Scientist: The target is the ERCC4 domain-containing protein EP364R, possibly just one domain of it. Its sequence is: MLIQVDTREKPSQTERIFEHFDNQGVQYLIKKLDVGDYMSFSNIKCAIDRKQSIGEYAVNMGADHARFKREMIRANENGIKLIFLIEDDKIKSIEDVKKWWNPNSMFHQRFMTGEMLYKGMNTQIERYGVEFHFCKKEETGYRIVELLKENGG

The starting design, a 93-residue minibinder, is: DELQFLLELLADFVEARFTVIEGGRGEEAEEIMERIFDKAESAFGQSDFGRAVLSELKRREPALNSAASDEELVRIIDEAHRRVLEVAEEVAQ

Predicted structure:
């Protein structure tokens, strides 16, 4: 499998992922991607966008909403299936997201709730045809390869 | 390194495709296409893989230059991308 990896994937978060790629014989090039973070050269119409936490996704839906929406529109217009892979120790499904407790609730009156994220995820599936998948941090490299293979990668 | 050449060339096809879809055939798309051909020409004579890749690109050069629409240009770029992957598989055997 041959993968392009976006340059914005930080070294401190990608060491385990690249170790997994090396162990599986996956070859990769670090070069700017216009959509997502990981793409197989065998199917350029599928991209994985990794979120390091539910909190990162919450920021995308809140403070970064306009930029996040533009990325999803861009993927859709280029015929790219965008798959979000969200790292979390406990969350395994979109239904589990409803119960997510936002730590910002301790300090702020206005914050993204799990219910708001759940509604947002379902809206994005309906509007843009995106997928949401969840895994633990130690599983991310494996899940990237699995998802890309399942999508013709 | 043939692997590095392959990866960089495939990434150039992806960039070219995206550039044409987003902004059509123009200076940016032409620069990427020229880069693709320059890489393939510099690999010519160094390996069986480099020669096969250049052959595939040269066969498609007239169609690339005369494409009637951005959609046709994208189809030709996508075909070249697929053929390079197939050539790489054939040589790896």
């Amino acid at each position: 499998m041959l993968i392009q990896v976006d340059t914005r994937e930080k070294p401190s978060q990608t060491e385990r992922i690249f170790e997994h790629f090396d162990n599986q014989g996956v070859q990769y090039l670090i070069k700017k991607l216009d959509v997502g973070d990981y793409m197989s050269f065998s199917n350029i119409k599928c991209a994985i966008d990794r979120k390091q936490s539910i909190g990162e996704y919450a920021v995308n839906m809140g403070a970064d909403h306009a930029r996040f929406k533009r990325e999803m529109i861009r993927a859709n217009e280029n015929g790219i299936k965008l798959i979000f892979l969200i790292e979390d120790d406990k969350i395994k499904s979109i239904e589990d997201v409803k119960k997510w407790w936002n730590p910002n609730s301790m300090f702020h009156q206005r914050f993204m709730t799990g219910e708001m994220l759940y509604k947002g995820m379902n809206t994005q599936i309906e509007r843009y045809g995106v997928e949401f998948h969840f895994c633990k941090k130690e599983e991310t490299g494996y899940r990237i390869v699995e998802l890309l293979k399942e999508n013709g990668g | 390194d043939e692997l590095q050449f392959l990866l960089e060339l495939l990434a150039d096809f992806v960039e070219a495709r995206f550039t044409v879809i987003e902004g059509g055939r123009g200076e940016e798309a032409e620069e990427i296409m020229e880069r693709i051909f320059d890489k393939a020409e510099s690999a010519f004579g160094q390996s069986d893989f480099g020669r096969a890749v250049l052959s595939e690109l040269k066969r498609r050069e007239p169609a690339l230059n005369s494409a009637a629409s951005d959609e046709e240009l994208v189809r030709i770029i996508d075909e070249a991308h697929r053929r390079v992957l197939e050539v790489a598989e054939e040589v790896a055997q």

Where does it sit?

Colleague: Mainly with its first helix across target Leu2, Leu29, Met39, Phe41 and Ile44, bordered by Lys31, Asp34, Lys45, Arg74 and Asn78. All structures and binding verdicts here are computed, not measured. Each trial mutates the best binder so far, the parent sequence.

Scientist: How do Glu8 to Met, Glu15 to Pro and Glu22 to Gln look for binding?

Colleague: Poor; predicted binding deteriorates sharply, with no reliable pose. In the parent sequence, Glu8 touches target Leu29, while Glu15 and Glu22 form salt bridges with target Lys31 and Arg74. The mutations remove those charges, and proline probably disrupts the main binding helix.

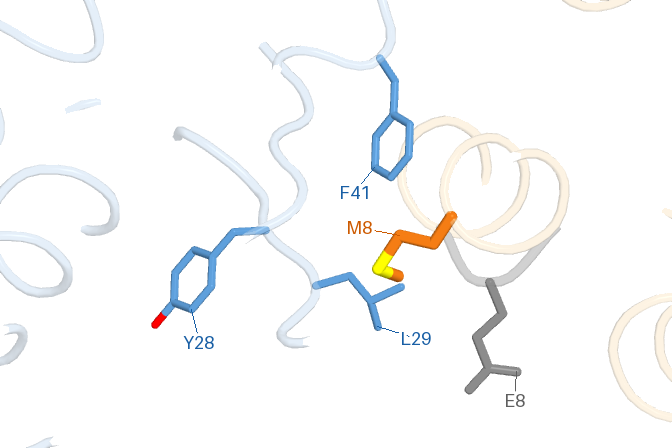
Glu8 to Met overlaid on the parent pose, with the old side chain gray, the new orange, and target Tyr28, Leu29 and Phe41 blue. Only one of the repeated predictions is pictured each time, with dashes for its possible hydrogen bonds; the text counts only contacts that most of the models share.

Scientist: Give me a call on Leu7 to Phe, Leu10 to Ala and Phe18 to Tyr: keep, cut, or indifferent?

Colleague: Cut; predicted binding worsens greatly, and the placement becomes uncertain. Both leucines lie against target Phe41, and Phe18 reaches target Asp34, Val35, Arg74 and Asn78. Phenylalanine may crowd position 7 while alanine leaves a gap at 10, but the effects are inseparable.

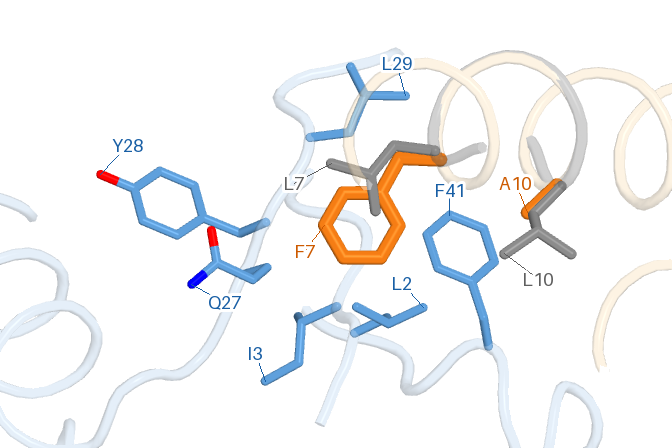
Leu7 to Phe and Leu10 to Ala overlaid near target Leu2, Leu29 and Phe41.

Scientist: Pick the right word for binding with Val14 to Phe and Glu22 to Phe: stronger or weaker?

Colleague: Much weaker, as predicted, with no dependable pose. Val14 nestles among target Met39, Phe41 and Ile44, where a ring may not fit. Phenylalanine also cannot reproduce Glu22's salt bridge to target Arg74 or hydrogen bond to Asn78.

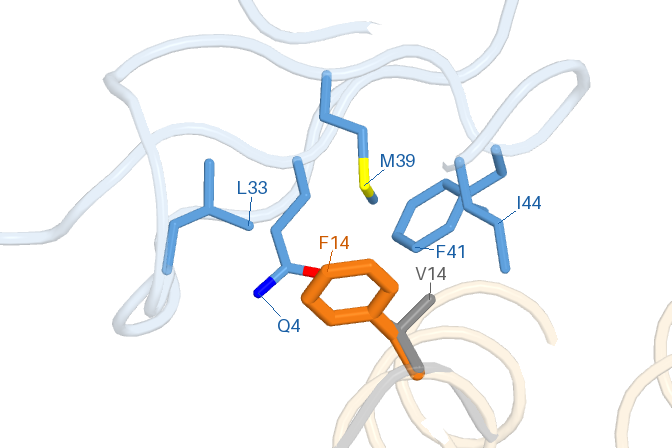
Val14 to Phe overlaid near target Met39, Phe41 and Ile44.

Scientist: How do Arg17 to Ile and Phe18 to Gln look?

Colleague: Poor; expected binding falls steeply, and no convincing complex emerges. Arg17 rests on target Ile44, close to the like-charged Lys45. Any relief from removing that charge is apparently outweighed, perhaps by losing arginine's reach or making position 18 polar.

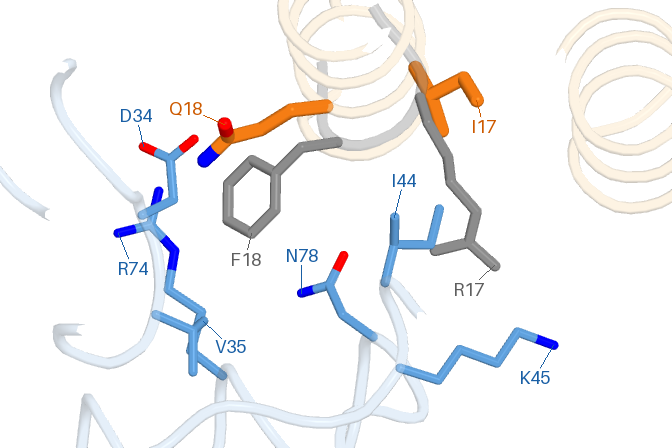
Arg17 to Ile and Phe18 to Gln overlaid near target Asp34, Ile44 and Asn78.

Scientist: Your call on Glu8 to Asp and Leu10 to Met?

Colleague: Indifferent; predicted binding is about flat, so the parent sequence stays. Position 8 trades contact with target Leu29 for a salt bridge and backbone hydrogen bond with Lys31, while binder Glu15 loses its bridge to that lysine. Met10 still lies against target Phe41, suggesting another sizeable hydrophobic residue can serve.

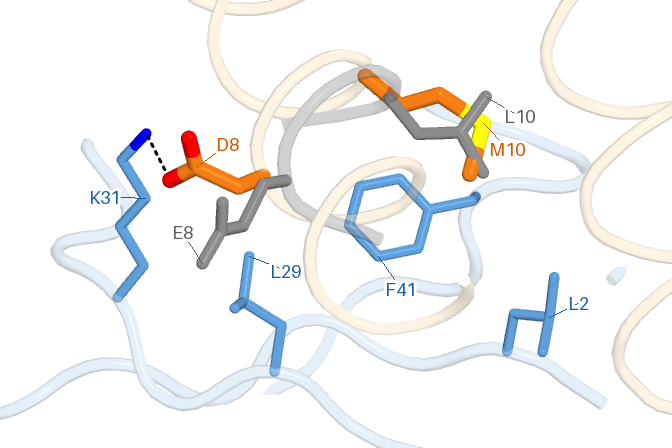
Glu8 to Asp and Leu10 to Met near target Leu29, Lys31 and Phe41.

Scientist: Stronger or weaker with Leu10 to Gln and Leu85 to Ile?

Colleague: Far weaker in the prediction, with no trustworthy pose. Glutamine puts a polar amide where leucine meets target Phe41, plausibly a poor exchange. Leu85, in the fourth helix, only grazes the target, though isoleucine there might disturb the binder's own packing.

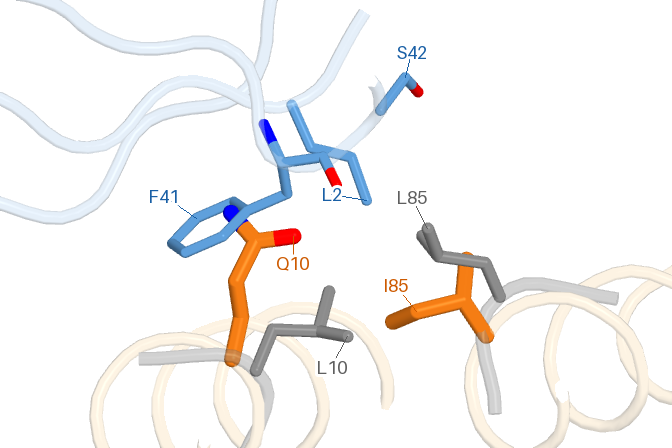
Leu10 to Gln and Leu85 to Ile overlaid near target Leu2, Phe41 and Ser42.

Scientist: How do Arg17 to Pro and Glu22 to Leu look for binding?

Colleague: Poor; modelled binding deteriorates badly, leaving the pose unresolved. Proline lacks the backbone hydrogen a helix needs, and here it replaces a contact with target Ile44. Leucine cannot make Glu22's polar links to target Arg74 and Asn78. Either could be responsible.

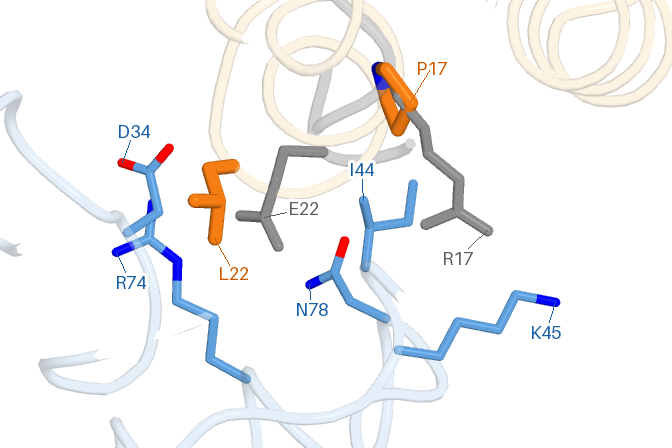
Arg17 to Pro and Glu22 to Leu overlaid near target Ile44, Arg74 and Asn78.

Scientist: Keep, cut, or indifferent on Phe18 to Ile and Met33 to Ile?

Colleague: Keep; predicted binding improves, and this becomes the parent sequence. Ile18 retains target Asp34 and Asn78 but gives up Val35 and Arg74. Binder Arg17 leaves target Ile44 and hydrogen-bonds to the Asn78 backbone, and Glu15 loses its salt bridge. The smaller side chain may let the helix settle differently, though position 33, which has no steady target contact, could also contribute.

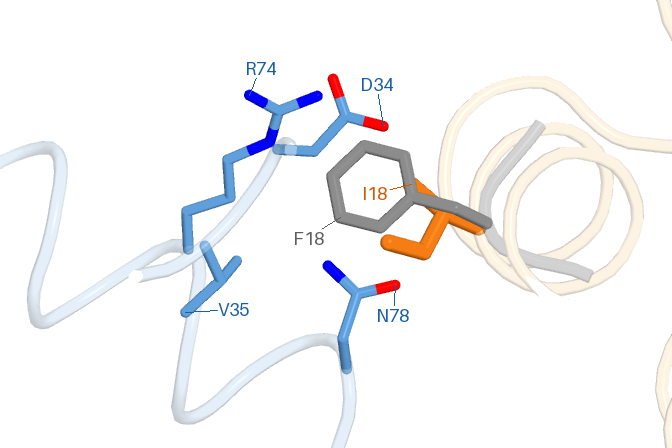
Phe18 to Ile near target Asp34, Val35, Arg74 and Asn78.

Scientist: Which word fits Asp78 to Gln and His81 to Met, stronger or weaker?

Colleague: Weaker by a wide predicted margin, without a credible pose. From the fourth helix, His81 touches target Phe41 and hydrogen-bonds to its backbone, a bond methionine cannot replace. Binder Asp78 only brushes target Ile44 and Lys45, but its charge may help near that lysine.

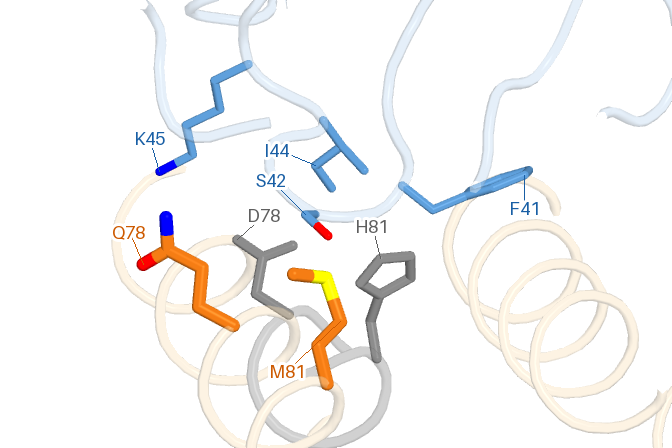
Asp78 to Gln and His81 to Met overlaid near target Phe41, Ile44 and Lys45.

Scientist: How do Ala11 to Gly and Ile21 to Ala look?

Colleague: Poor; computed binding drops heavily, and the binder has no clear placement. Ala11 sits against target Lys31 and Phe41, and Ile21 against Asn78. Both mutations trim contact surface, and glycine may also loosen the helix.

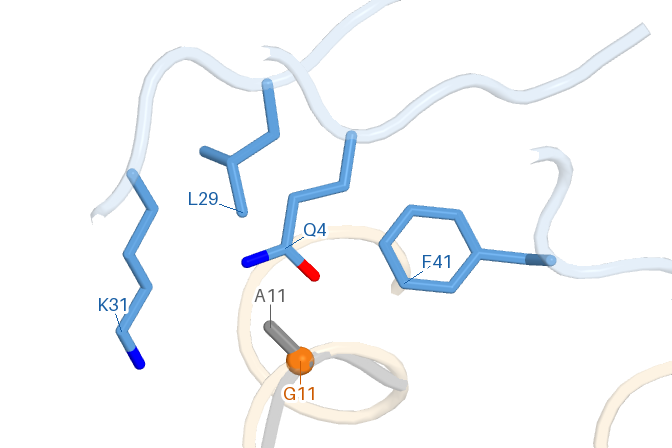
Ala11 to Gly overlaid near target Leu29, Lys31 and Phe41.

Scientist: Give me a call on Leu3 to Ile, Leu6 to Val and Leu7 to Ile.

Colleague: Cut; predicted binding is much worse, with no reliable pose. Leu3 meets target Gln27, Leu6 meets Leu2, and Leu7 spans Leu2, Leu29 and Phe41. The replacements remain hydrophobic but branch next to the backbone, which may spoil both fit and helix stability.

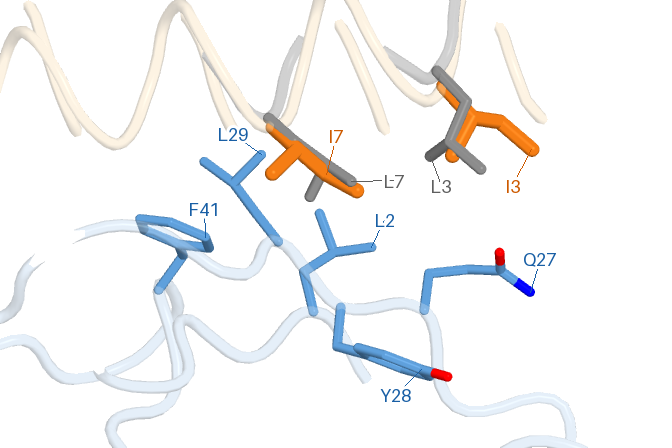
Leu3 to Ile and Leu7 to Ile overlaid near target Gln27, Leu29 and Phe41.

Scientist: Stronger or weaker with Leu6 to Met and Leu10 to Asp?

Colleague: Much weaker is the prediction, and the pose is uncertain. Methionine keeps hydrophobic character at the contact with target Leu2. Aspartate is the likelier problem, since burying a charge against target Phe41 would be costly.

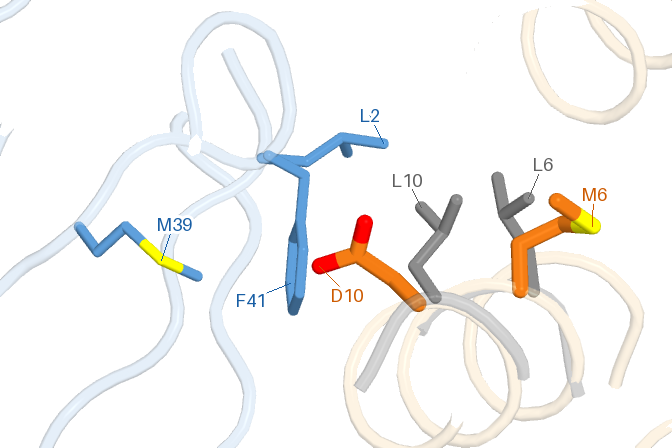
Leu6 to Met and Leu10 to Asp overlaid near target Leu2, Met39 and Phe41.

Scientist: How do Ile18 to Pro and Leu85 to Phe look for binding?

Colleague: Poor; expected binding declines drastically, with no convincing complex. Proline may distort the helix where Ile18 meets target Asp34 and Asn78. A ring at position 85 could also crowd the binder's core or nearby target Phe41.

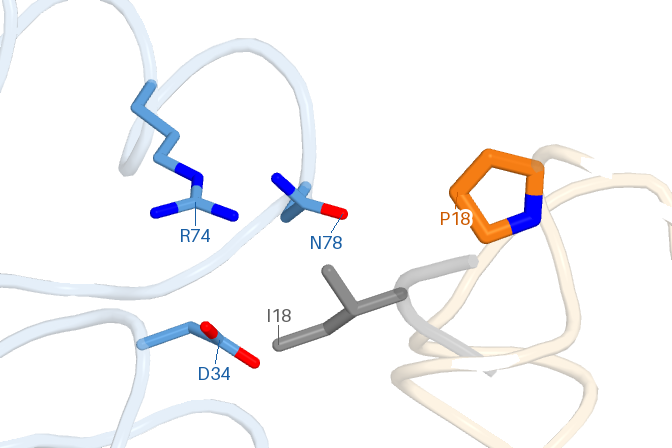
Ile18 to Pro overlaid near target Asp34, Arg74 and Asn78.

Scientist: Your call on Gln4 to Arg, Glu28 to Arg and Phe44 to Lys?

Colleague: Keep; predicted binding improves, giving a new parent sequence. Binder Gln4 only skims target Leu29, and none of the three new residues makes steady target contact. Elsewhere, Glu8 regains target Leu29 and Arg17 regains Ile44, while His81 keeps only its hydrogen bond to Phe41. The effect seems indirect, and these contacts don't establish its cause.

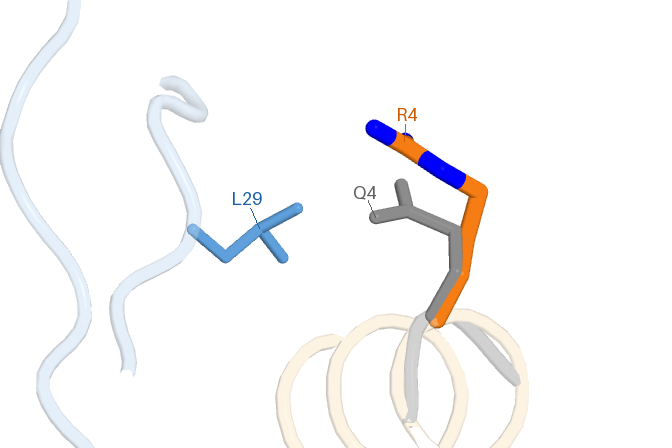
Gln4 to Arg near target Leu29.

Scientist: Pick the word for Asp1 to Ser and Glu30 to Gln: stronger or weaker?

Colleague: Neither; predicted binding is about equal, and the parent sequence stays. Neither position steadily touches the target before or after, which may be why losing two negative charges matters little.

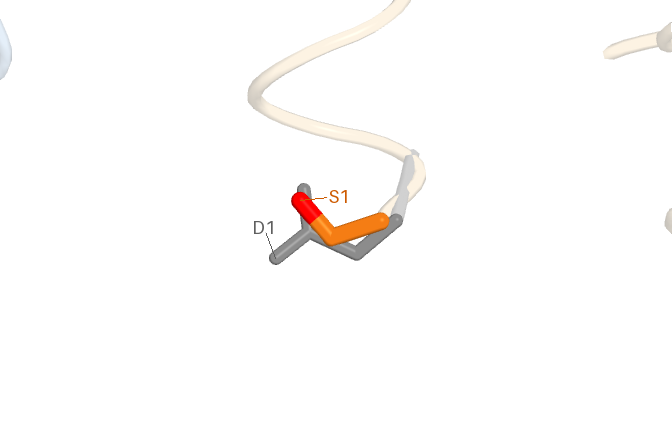
Asp1 to Ser, with no target residue close enough to draw.

Scientist: How do Val14 to Ile, Asp48 to Arg and Pro62 to Gly look?

Colleague: Poor; predicted binding deteriorates greatly. Yet Ile14 touches the same target residues as valine, Met39, Phe41 and Ile44, and positions 48 and 62 in the third helix make no steady contact. The contacts don't explain it; crowding at 14 or a disturbed fold are possibilities.

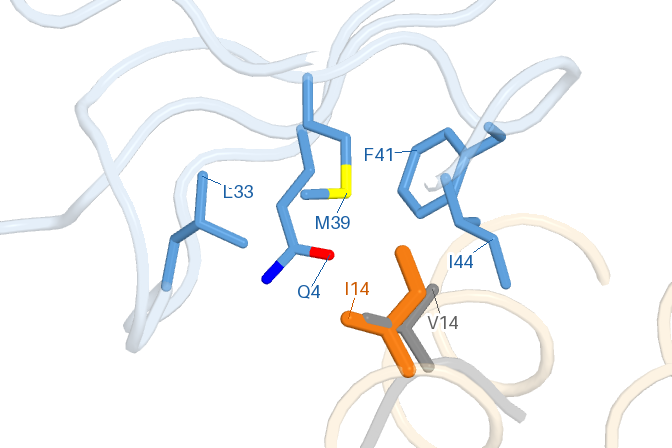
Val14 to Ile near target Met39, Phe41 and Ile44.

Scientist: Which design comes out best?

Colleague: The one carrying Gln4 to Arg, Phe18 to Ile, Glu28 to Arg, Met33 to Ile and Phe44 to Lys. It is predicted to bind better than the start, with a confidently modelled interface: DELRFLLELLADFVEARITVIEGGRGERAEEIIERIFDKAESAKGQSDFGRAVLSELKRREPALNSAASDEELVRIIDEAHRRVLEVAEEVAQ

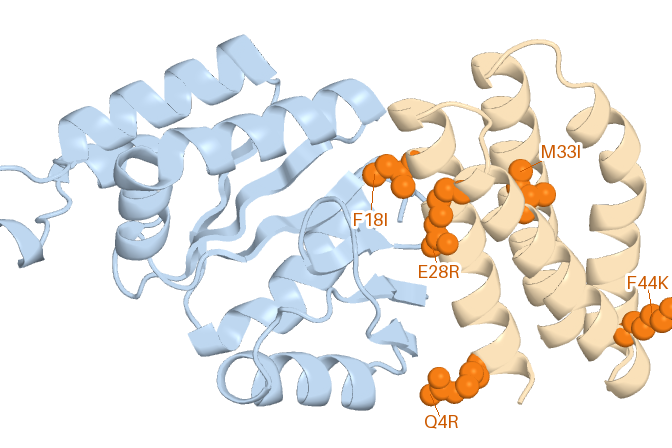
The final complex, target pale blue and binder pale orange, with side chains that differ from the start as orange spheres.

Scientist: So what does this target want from a binder?

Colleague: The predictions favor an unbroken first helix with a hydrophobic face centred on target Phe41. That means leucines at binder positions 3, 6 and 7, leucine or methionine at 10, and compact Ala11 and Val14. Further along, they favor Ile18 and Ile21 against target Asn78, and Arg17 bonding to its backbone. The best design's polar anchors are Asp12 to target Lys31, Glu22 to Arg74 and Asn78, and His81 to the Phe41 backbone.

They disfavor proline or glycine in that helix, tiny or polar residues at 10, extra bulk at 14, and losing the acid at 22 or the histidine at 81. Since every trial combines mutations, each single-position preference remains an inference.